The target is epoxyqueuosine reductase from Methanosarcinales.

Target sequence: MSRSLTDDLKRYVERLNCDLLGIGRVNGSAVVVCGLRISDSVIDDAPSDEYYNLVITSSRMLDEIADRIEKFIVKRGYSARAMPASLEEGFSHRVAAASAGLGFIGRSGLLITEFGPRVRLASVLTDAPLICEGSEKSIHRDCLECGLCIESCPAGAISEKGFDRTACEFYNNVVLAEGKRYGACGICVKVCPCRREKPKSSQF

Starting minibinder sequence: MRLRGFRVRVDREEGVLEFRNVFSGRKVILVLPPDDDVVEAYIVTRDGVRKFPSNPKVNRKLLKLFRRRLRR

Folding the sequences together gives this model.
């Protein structure tokens, strides 16, 4: 039995040292999602210059990972588009990751993975016939609804109604940035205590 | 003009700065009332207008922004 394209892709991505990998579906297209874990010591000190530097460097790493995945798929005769790790209108890495079974969207609008929200994501859209893994039924812990993200957000961007991206972007890019290209707040990531429990290893 | 993903409009007569998100078109409106040193910031949403949270540190940054934009 020959190996599937999905298995070949997963084996390839293992060499890229991602902390998370999943394959989901967005608007009928397959999406490959990878994640890099944020160091606890860096995010616990956010907002900070160290966290800002992490956002910059991890964005470059994620863009490189996505580019390599895109090229892997294109070399095999399919179309693919790497989605930028930084802000991208019309596309949500977190929604894509949820469709790939990597976690759920919390009250804050963050993806809650086995590492909680302390991840950064890369996504590649493709027409390749990949096997999607969007199992959401193995999640045994949901958002705690504790309100820490709501209470802690300096932009007032998180409420019972959801996440206000414009408020968050205004705070980060106009208020917090102070001479930098943009700010890196990180408070909602820092304060959230939620994490998804791993599926039991005996599942089958 | 863009400022980190926002287009800025200045109304010198009313003391208003309007920041429009270049992608979504949503607005943040800053007002500095006459004879005041506290900037009021408002986010325009589908459900209306709500006040952006402020404190002395945020206000100092917004005042500095006002001074740079309205002095022209």
């Amino acid at each position: 039995m020959s190996r599937s394209l999905t298995d070949d892709l997963k084996r390839y991505v293992e060499r890229l040292n991602c902390d998370l990998l999943g394959i989901g579906r967005v608007n009928g297209s397959a999406v490959v999602v990878c994640g890099l874990r944020i160091s606890d010591s860096v995010i616990d000190d956010a907002p900070s210059d160290e966290y800002y530097n992490l956002v910059i460097t991890s964005s470059r790493m994620l863009d490189e990972i996505a580019d390599r995945i895109e090229k892997f798929i294109v070399k095999r005769g399919y179309s693919a588009r790497a989605m930028p790790a930084s802000l991208e209108e019309g596309f949500s890495h977190r929604v894509a990751a949820a469709s790939a079974g990597l976690g759920f969207i919390g009250r804050s609008g963050l993806l809650i993975t086995e590492f909680g929200p302390r991840v950064r994501l890369a996504s590649v859209l493709t027409d390749a016939p990949l096997i999607c893994e969007g199992s959401e039924k193995s999640i045994h812990r949901d958002c705690l609804e504790c309100g820490l993200c709501i209470e802690s957000c300096p932009a007032g961007a998180i409420s019972e109604k959801g996440f206000d991206r414009t408020a968050c972007e205004f705070y980060n890019n106009v208020v917090l940035a102070e001479g930098k290209r943009y700010g890196a707040c990180g408070i909602c990531v820092k304060v959230c205590p939620c994490r998804r429990e791993k599926p039991k290893s005996s599942q089958f | 003009m863009r400022l980190r993903g926002f287009r800025v409009r200045v109304d010198r007569e009313e003391g208003v700065l309007e920041f429009r998100n270049v992608f979504s078109g949503r607005k943040v409106i800053l007002v500095l009332p006459p004879d005041d040193d506290v900037v009021e910031a408002y986010i325009v949403t589908r459900d209306g207008v709500r006040k952006f949270p402020s404190n002395p540190k945020v206000n100092r940054k917004l005042l500095k922004l006002f001074r740079r934009r309205l002095r022209r």

All structures and outcomes described here come from computational prediction and assessment of the interface, not from measurement.

## Variant 1: R4N and P53S

With the loop mutations R4N and P53S, the binder scores below the starting design, which remains the template (the best design so far). Binder Arg4 originally lies against target Asn173, Ala177 and Arg181 and hydrogen-bonds to the backbone of Lys180 and Arg181, while Pro53 rests on target Ala155 and Gly156. The variant cannot be placed reliably, but a shorter reach at position 4 or a looser loop at 53 could be responsible.

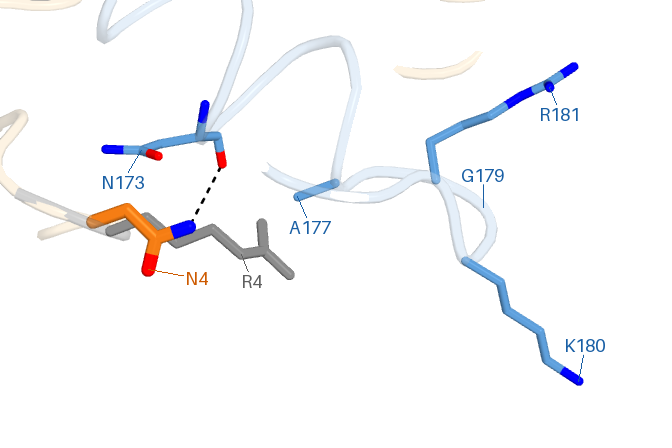
R4N near target Asn173, Ala177, Lys180 and Arg181, with the old side chain gray, the new one orange and target residues blue. In every panel, a dashed line is a polar contact in that particular model; the text goes by what most predictions agree on, which may be fewer bonds.

## Variant 2: L30F and L65Q

Predicted affinity falls sharply with L30F in strand 3 and L65Q in the helix. In the template, Leu30 meets target Phe170 and Leu65 grazes target Val174. The variant's binding mode is uncertain. A larger ring may crowd Phe170, or glutamine may be too polar for its surroundings.

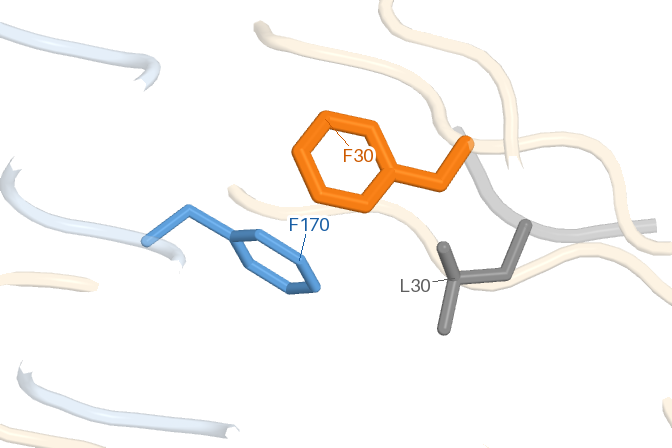
L30F beside target Phe170.

## Variant 3: I43K

I43K, in strand 4, is predicted to weaken binding greatly. Ile43 covers the methyl group of target Ala167. No dependable complex emerges with lysine, plausibly because its charge is costly to bury against so nonpolar a partner.

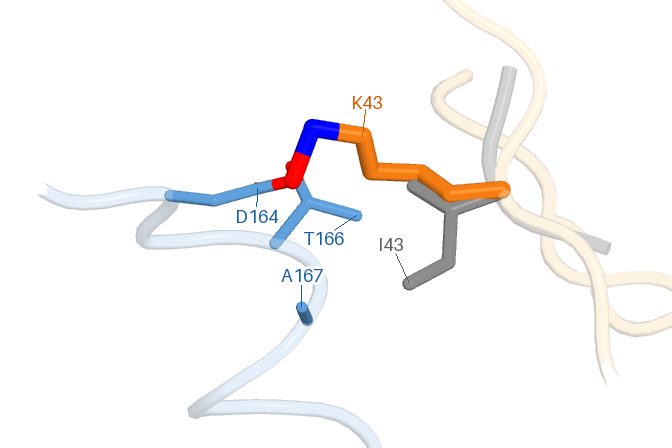
I43K with target Asp164, Thr166 and Ala167.

## Variant 4: L3Y

The loop mutation L3Y is predicted to bind better, and becomes the template. Tyrosine sits on target Val174 as leucine did, while neighboring Arg4 loses its contact with target Ala177 and its hydrogen bond to Lys180. The broad ring may cover the valine more fully, although the contacts alone do not explain the gain.

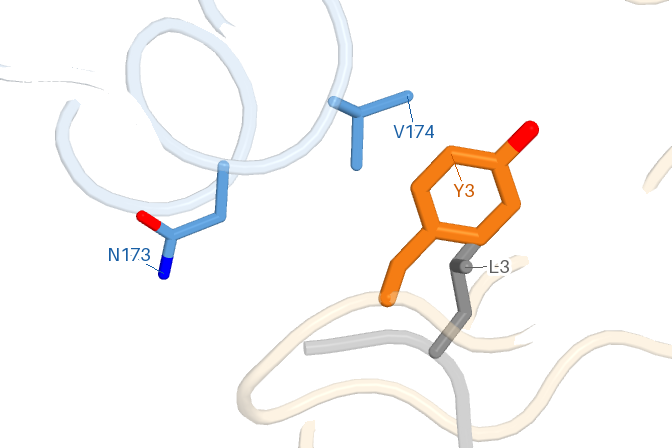
L3Y with target Asn173 and Val174.

## Variant 5: F23R and R26D

F23R in a loop and R26D in strand 3 together raise predicted affinity, and both are carried forward. Phe23 leaned on target Glu88, whereas arginine forms salt bridges with Glu88 and Glu169, despite the nearby positive charge of target Arg165. At position 26, a salt bridge to target Asp164 gives way to a like-charge approach, but the aspartate hydrogen-bonds to target Thr166, as binder Asn21 now also does. The new polar bonds may outweigh the repulsions, though neither mutation can be credited separately.

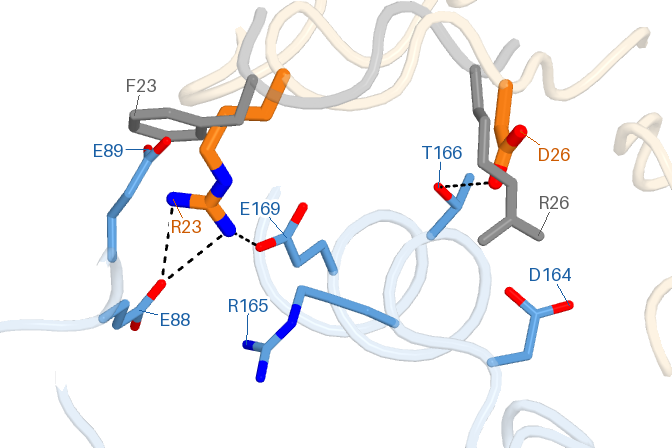
F23R and R26D among target Glu88, Asp164, Arg165, Thr166 and Glu169.

## Variant 6: F52L

F52L, in a loop, leaves predicted affinity about level, and the template stands. Phe52 lies against target Ala155, Phe170 and Tyr171, while leucine only brushes Ala155 and Ala167. Binder Ile43 gains contact with target Thr166, which may compensate. The aromatic ring appears less necessary than its contacts suggest.

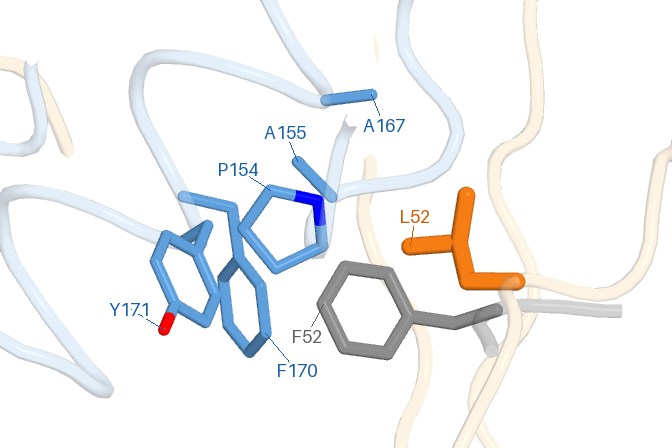
F52L with target Ala155, Ala167, Phe170 and Tyr171.

## Variant 7: V58I and L65I

The helix mutations V58I and L65I score above the template, and this variant replaces it. Position 58 moves from target Val175 to the ring of Tyr171, and binder Phe52 gains contact with target Ala167. Ile65, like the leucine before it, scarcely reaches target Val174. A snugger hydrophobic fit around Tyr171 is a reasonable explanation, but an indirect contribution from Ile65 cannot be excluded.

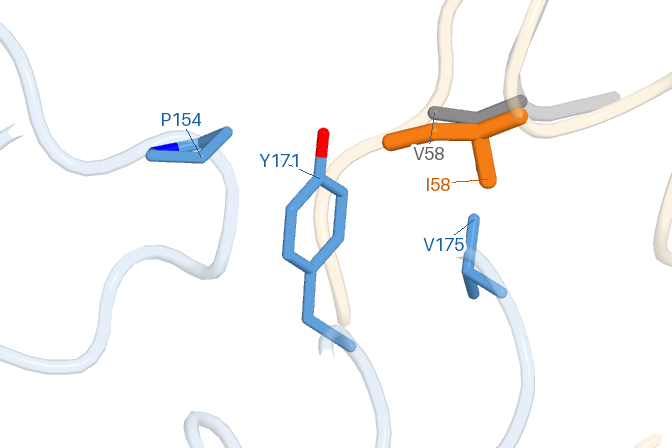
V58I with target Pro154, Tyr171 and Val175.

## Variant 8: M1Q and K61R

Combining M1Q at the N-terminus with K61R in the helix makes little difference to predicted binding, so neither is kept. Position 1 has no lasting target contact in either form. Arg61 still lies along target Val175 and Glu178, but exchanges the lysine's salt bridge with Glu178 for a hydrogen bond to the Val174 backbone, apparently an even trade.

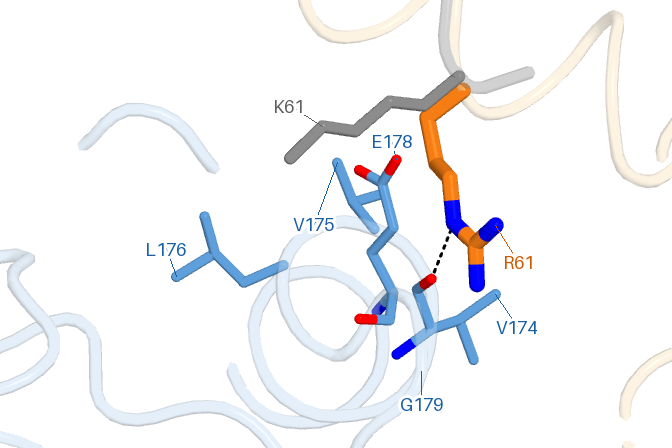
K61R with target Val174, Val175 and Glu178.

## Variant 9: D26N and F52G

The variant carrying D26N and F52G scores far below the template. Asn26 stays against target Thr166 without the hydrogen bond, and glycine gives up the packing of Phe52 on target Ala155, Ala167, Phe170 and Tyr171. Since leucine is tolerated at 52, the position may need some hydrophobic bulk, or a backbone less flexible than glycine's. The lost hydrogen bond could also contribute.

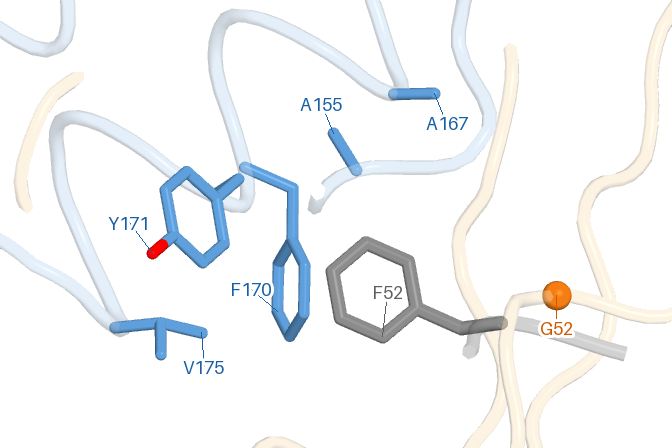
F52G with target Ala155, Ala167, Phe170 and Tyr171.

## Variant 10: R23I and L62W

R23I, paired with L62W in the helix, is predicted to bind much worse. Ile23 loses the salt bridge to target Glu169 and makes only glancing contact with Glu89. Trp62 keeps the leucine's contact with target Phe170 and extends to Val175, while binder Lys61 no longer packs against Glu178. The bulky indole may displace the helix, so added contact need not mean a better fit.

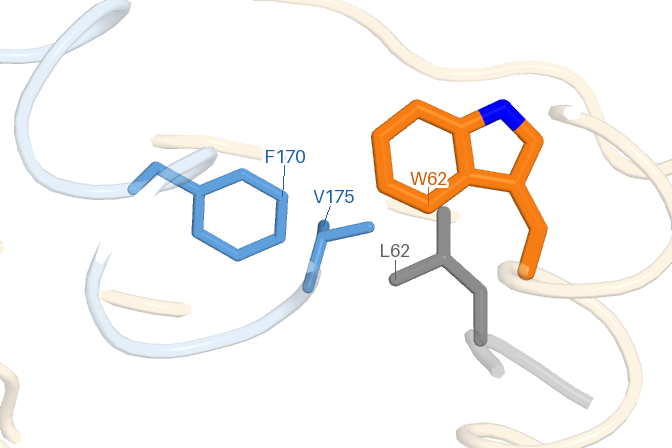
L62W with target Phe170 and Val175.

## Variant 11: L30V and L62A

A large drop in predicted affinity follows L30V and L62A. Both leucines bear on target Phe170; Val30 still reaches it, but Ala62 disengages from the target. Binder Ile58 shifts from Tyr171 to Val174, and Asp26 loses its hydrogen bond to Thr166. Shrinking both side chains probably leaves the pocket around Phe170 underfilled and lets the binder slip.

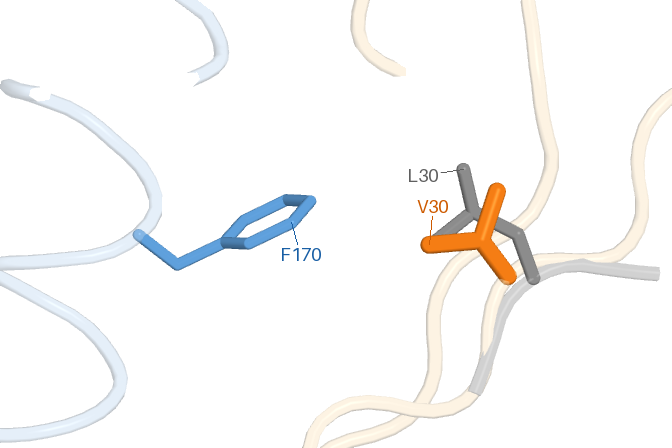
L30V beside target Phe170.

## Variant 12: R23Y and I43L

With R23Y and I43L the binder scores on a par with the template, which is retained. Tyr23 rests on target Glu89 in place of the salt bridge to Glu169. Position 43 moves from target Ala167 to Thr166, and binder Ile65 settles against Val174. The Arg23 salt bridge thus seems replaceable, at least when other packing is gained.

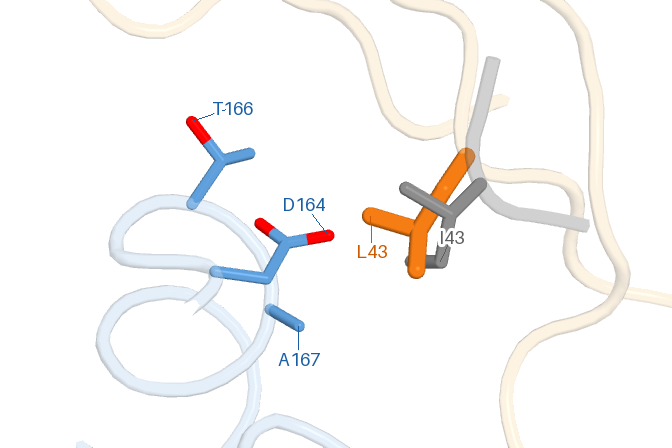
I43L with target Asp164, Thr166 and Ala167.

## Variant 13: I43T and R50F

I43T and the strand 5 mutation R50F are predicted to weaken binding. The smaller, more polar Thr43 makes only faint contact with target Ala167 and its neighbors. Phe50 lies against target Lys161, but cannot reproduce the arginine's salt bridge to Asp164 or hydrogen bond to the Gly156 backbone. Binder Phe6 and Asp26 also lose interactions with Thr166, suggesting that one or both mutations loosen this region.

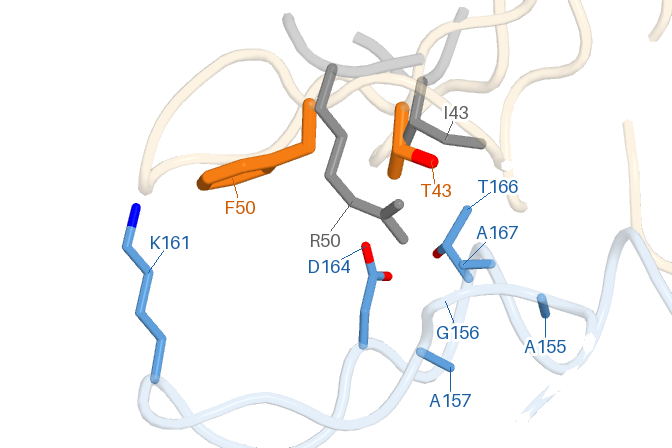
R50F and I43T among target Gly156, Lys161, Asp164, Thr166 and Ala167.

## Variant 14: F19H and D26S

Predicted affinity falls with F19H, in strand 2, and D26S. Phe19 spans target Phe170 and Val174, whereas the more polar histidine keeps only Phe170. Ser26, like asparagine earlier, touches target Thr166 without hydrogen-bonding to it. Either loss could account for the decline.

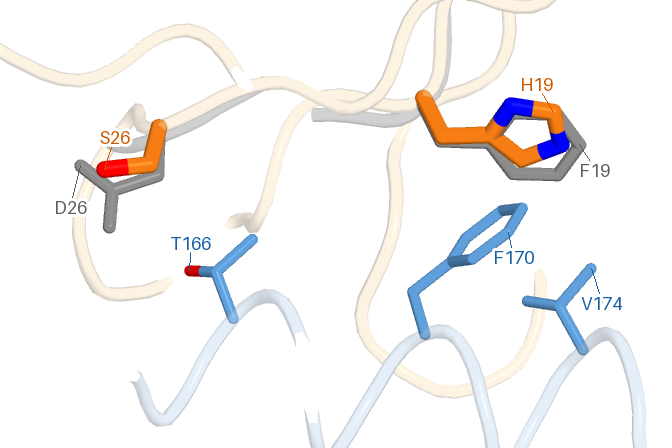
F19H and D26S with target Thr166, Phe170 and Val174.

## Variant 15: I43L

On its own, I43L leaves predicted binding essentially unchanged and is not adopted. Here leucine covers target Ala167 just as isoleucine does. Set beside the lysine and threonine variants, this suggests that hydrophobic bulk matters more at position 43 than the pattern of branching.

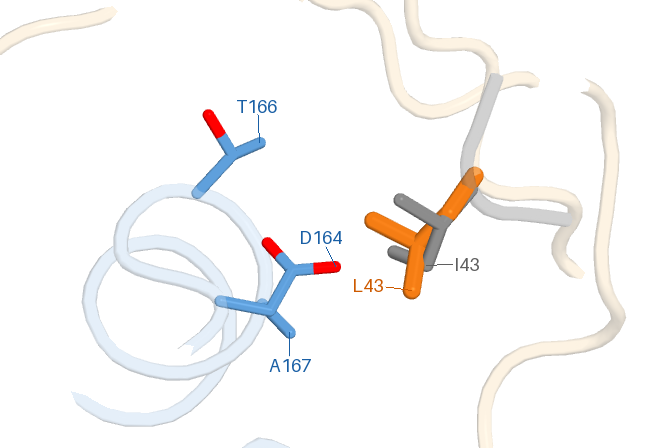
I43L with target Asp164, Thr166 and Ala167.

## Variant 16: R23Y and L62P

R23Y combined with L62P is predicted to bind far worse than the template. Tyr23 again trades the Glu169 salt bridge for contact with target Glu89. Pro62 touches target Phe170 and Val174, but binder Phe52 parts from Tyr171 and Phe6 from Thr166. Because R23Y is tolerated in variant 12, proline is the likelier cause: it lacks a backbone amide hydrogen and may distort the helix.

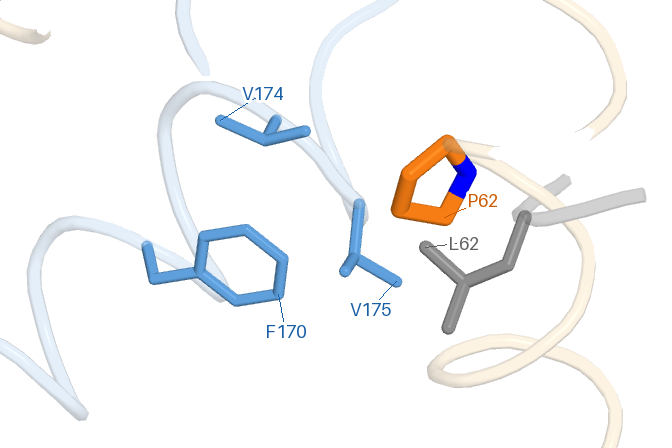
L62P with target Phe170, Val174 and Val175.

## The resulting design

The best design is variant 7, which carries L3Y, F23R, R26D, V58I and L65I. It scores far above the starting design, and its interface is predicted with confidence.

Final sequence: MRYRGFRVRVDREEGVLEFRNVRSGDKVILVLPPDDDVVEAYIVTRDGVRKFPSNPKINRKLLKIFRRRLRR

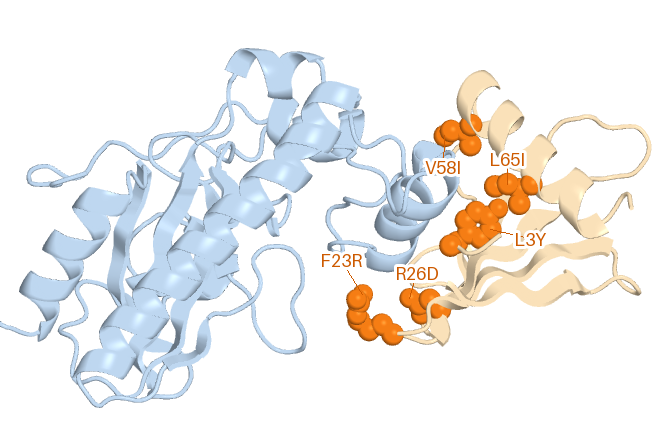
The final complex, with the target pale blue, the binder pale orange and side chains that differ from the start shown as orange spheres.

## What the target asks of a binder

The predictions favor a closely fitted hydrophobic surface around target Phe170, supplied by binder Phe6, Phe19, Val28, Leu30, Phe52 and Leu62. Around it, they favor tyrosine at 3 against target Val174, isoleucine at 58 against Tyr171 (tested only with Ile65), and isoleucine or leucine at 43 against Ala167. Position 52 accepts leucine as well as phenylalanine.

At the polar rim, the best model has binder Asn21, Ser24 and Asp26 hydrogen-bonding to target Thr166, Arg50 pairing with Asp164, and Arg4 holding Asn173 through a backbone hydrogen bond. The salt bridges from Arg23 to target Glu169 and from Lys61 to Glu178 look more negotiable, with tyrosine and arginine tolerated at those respective positions.

The clearest thing to avoid is lysine at 43. Evidence from paired mutations also argues against resizing Leu30 or Leu62, placing proline at 62 or glycine at 52, making 19 or 43 polar, and giving up the polar bonds of Arg4, Asp26 or Arg50.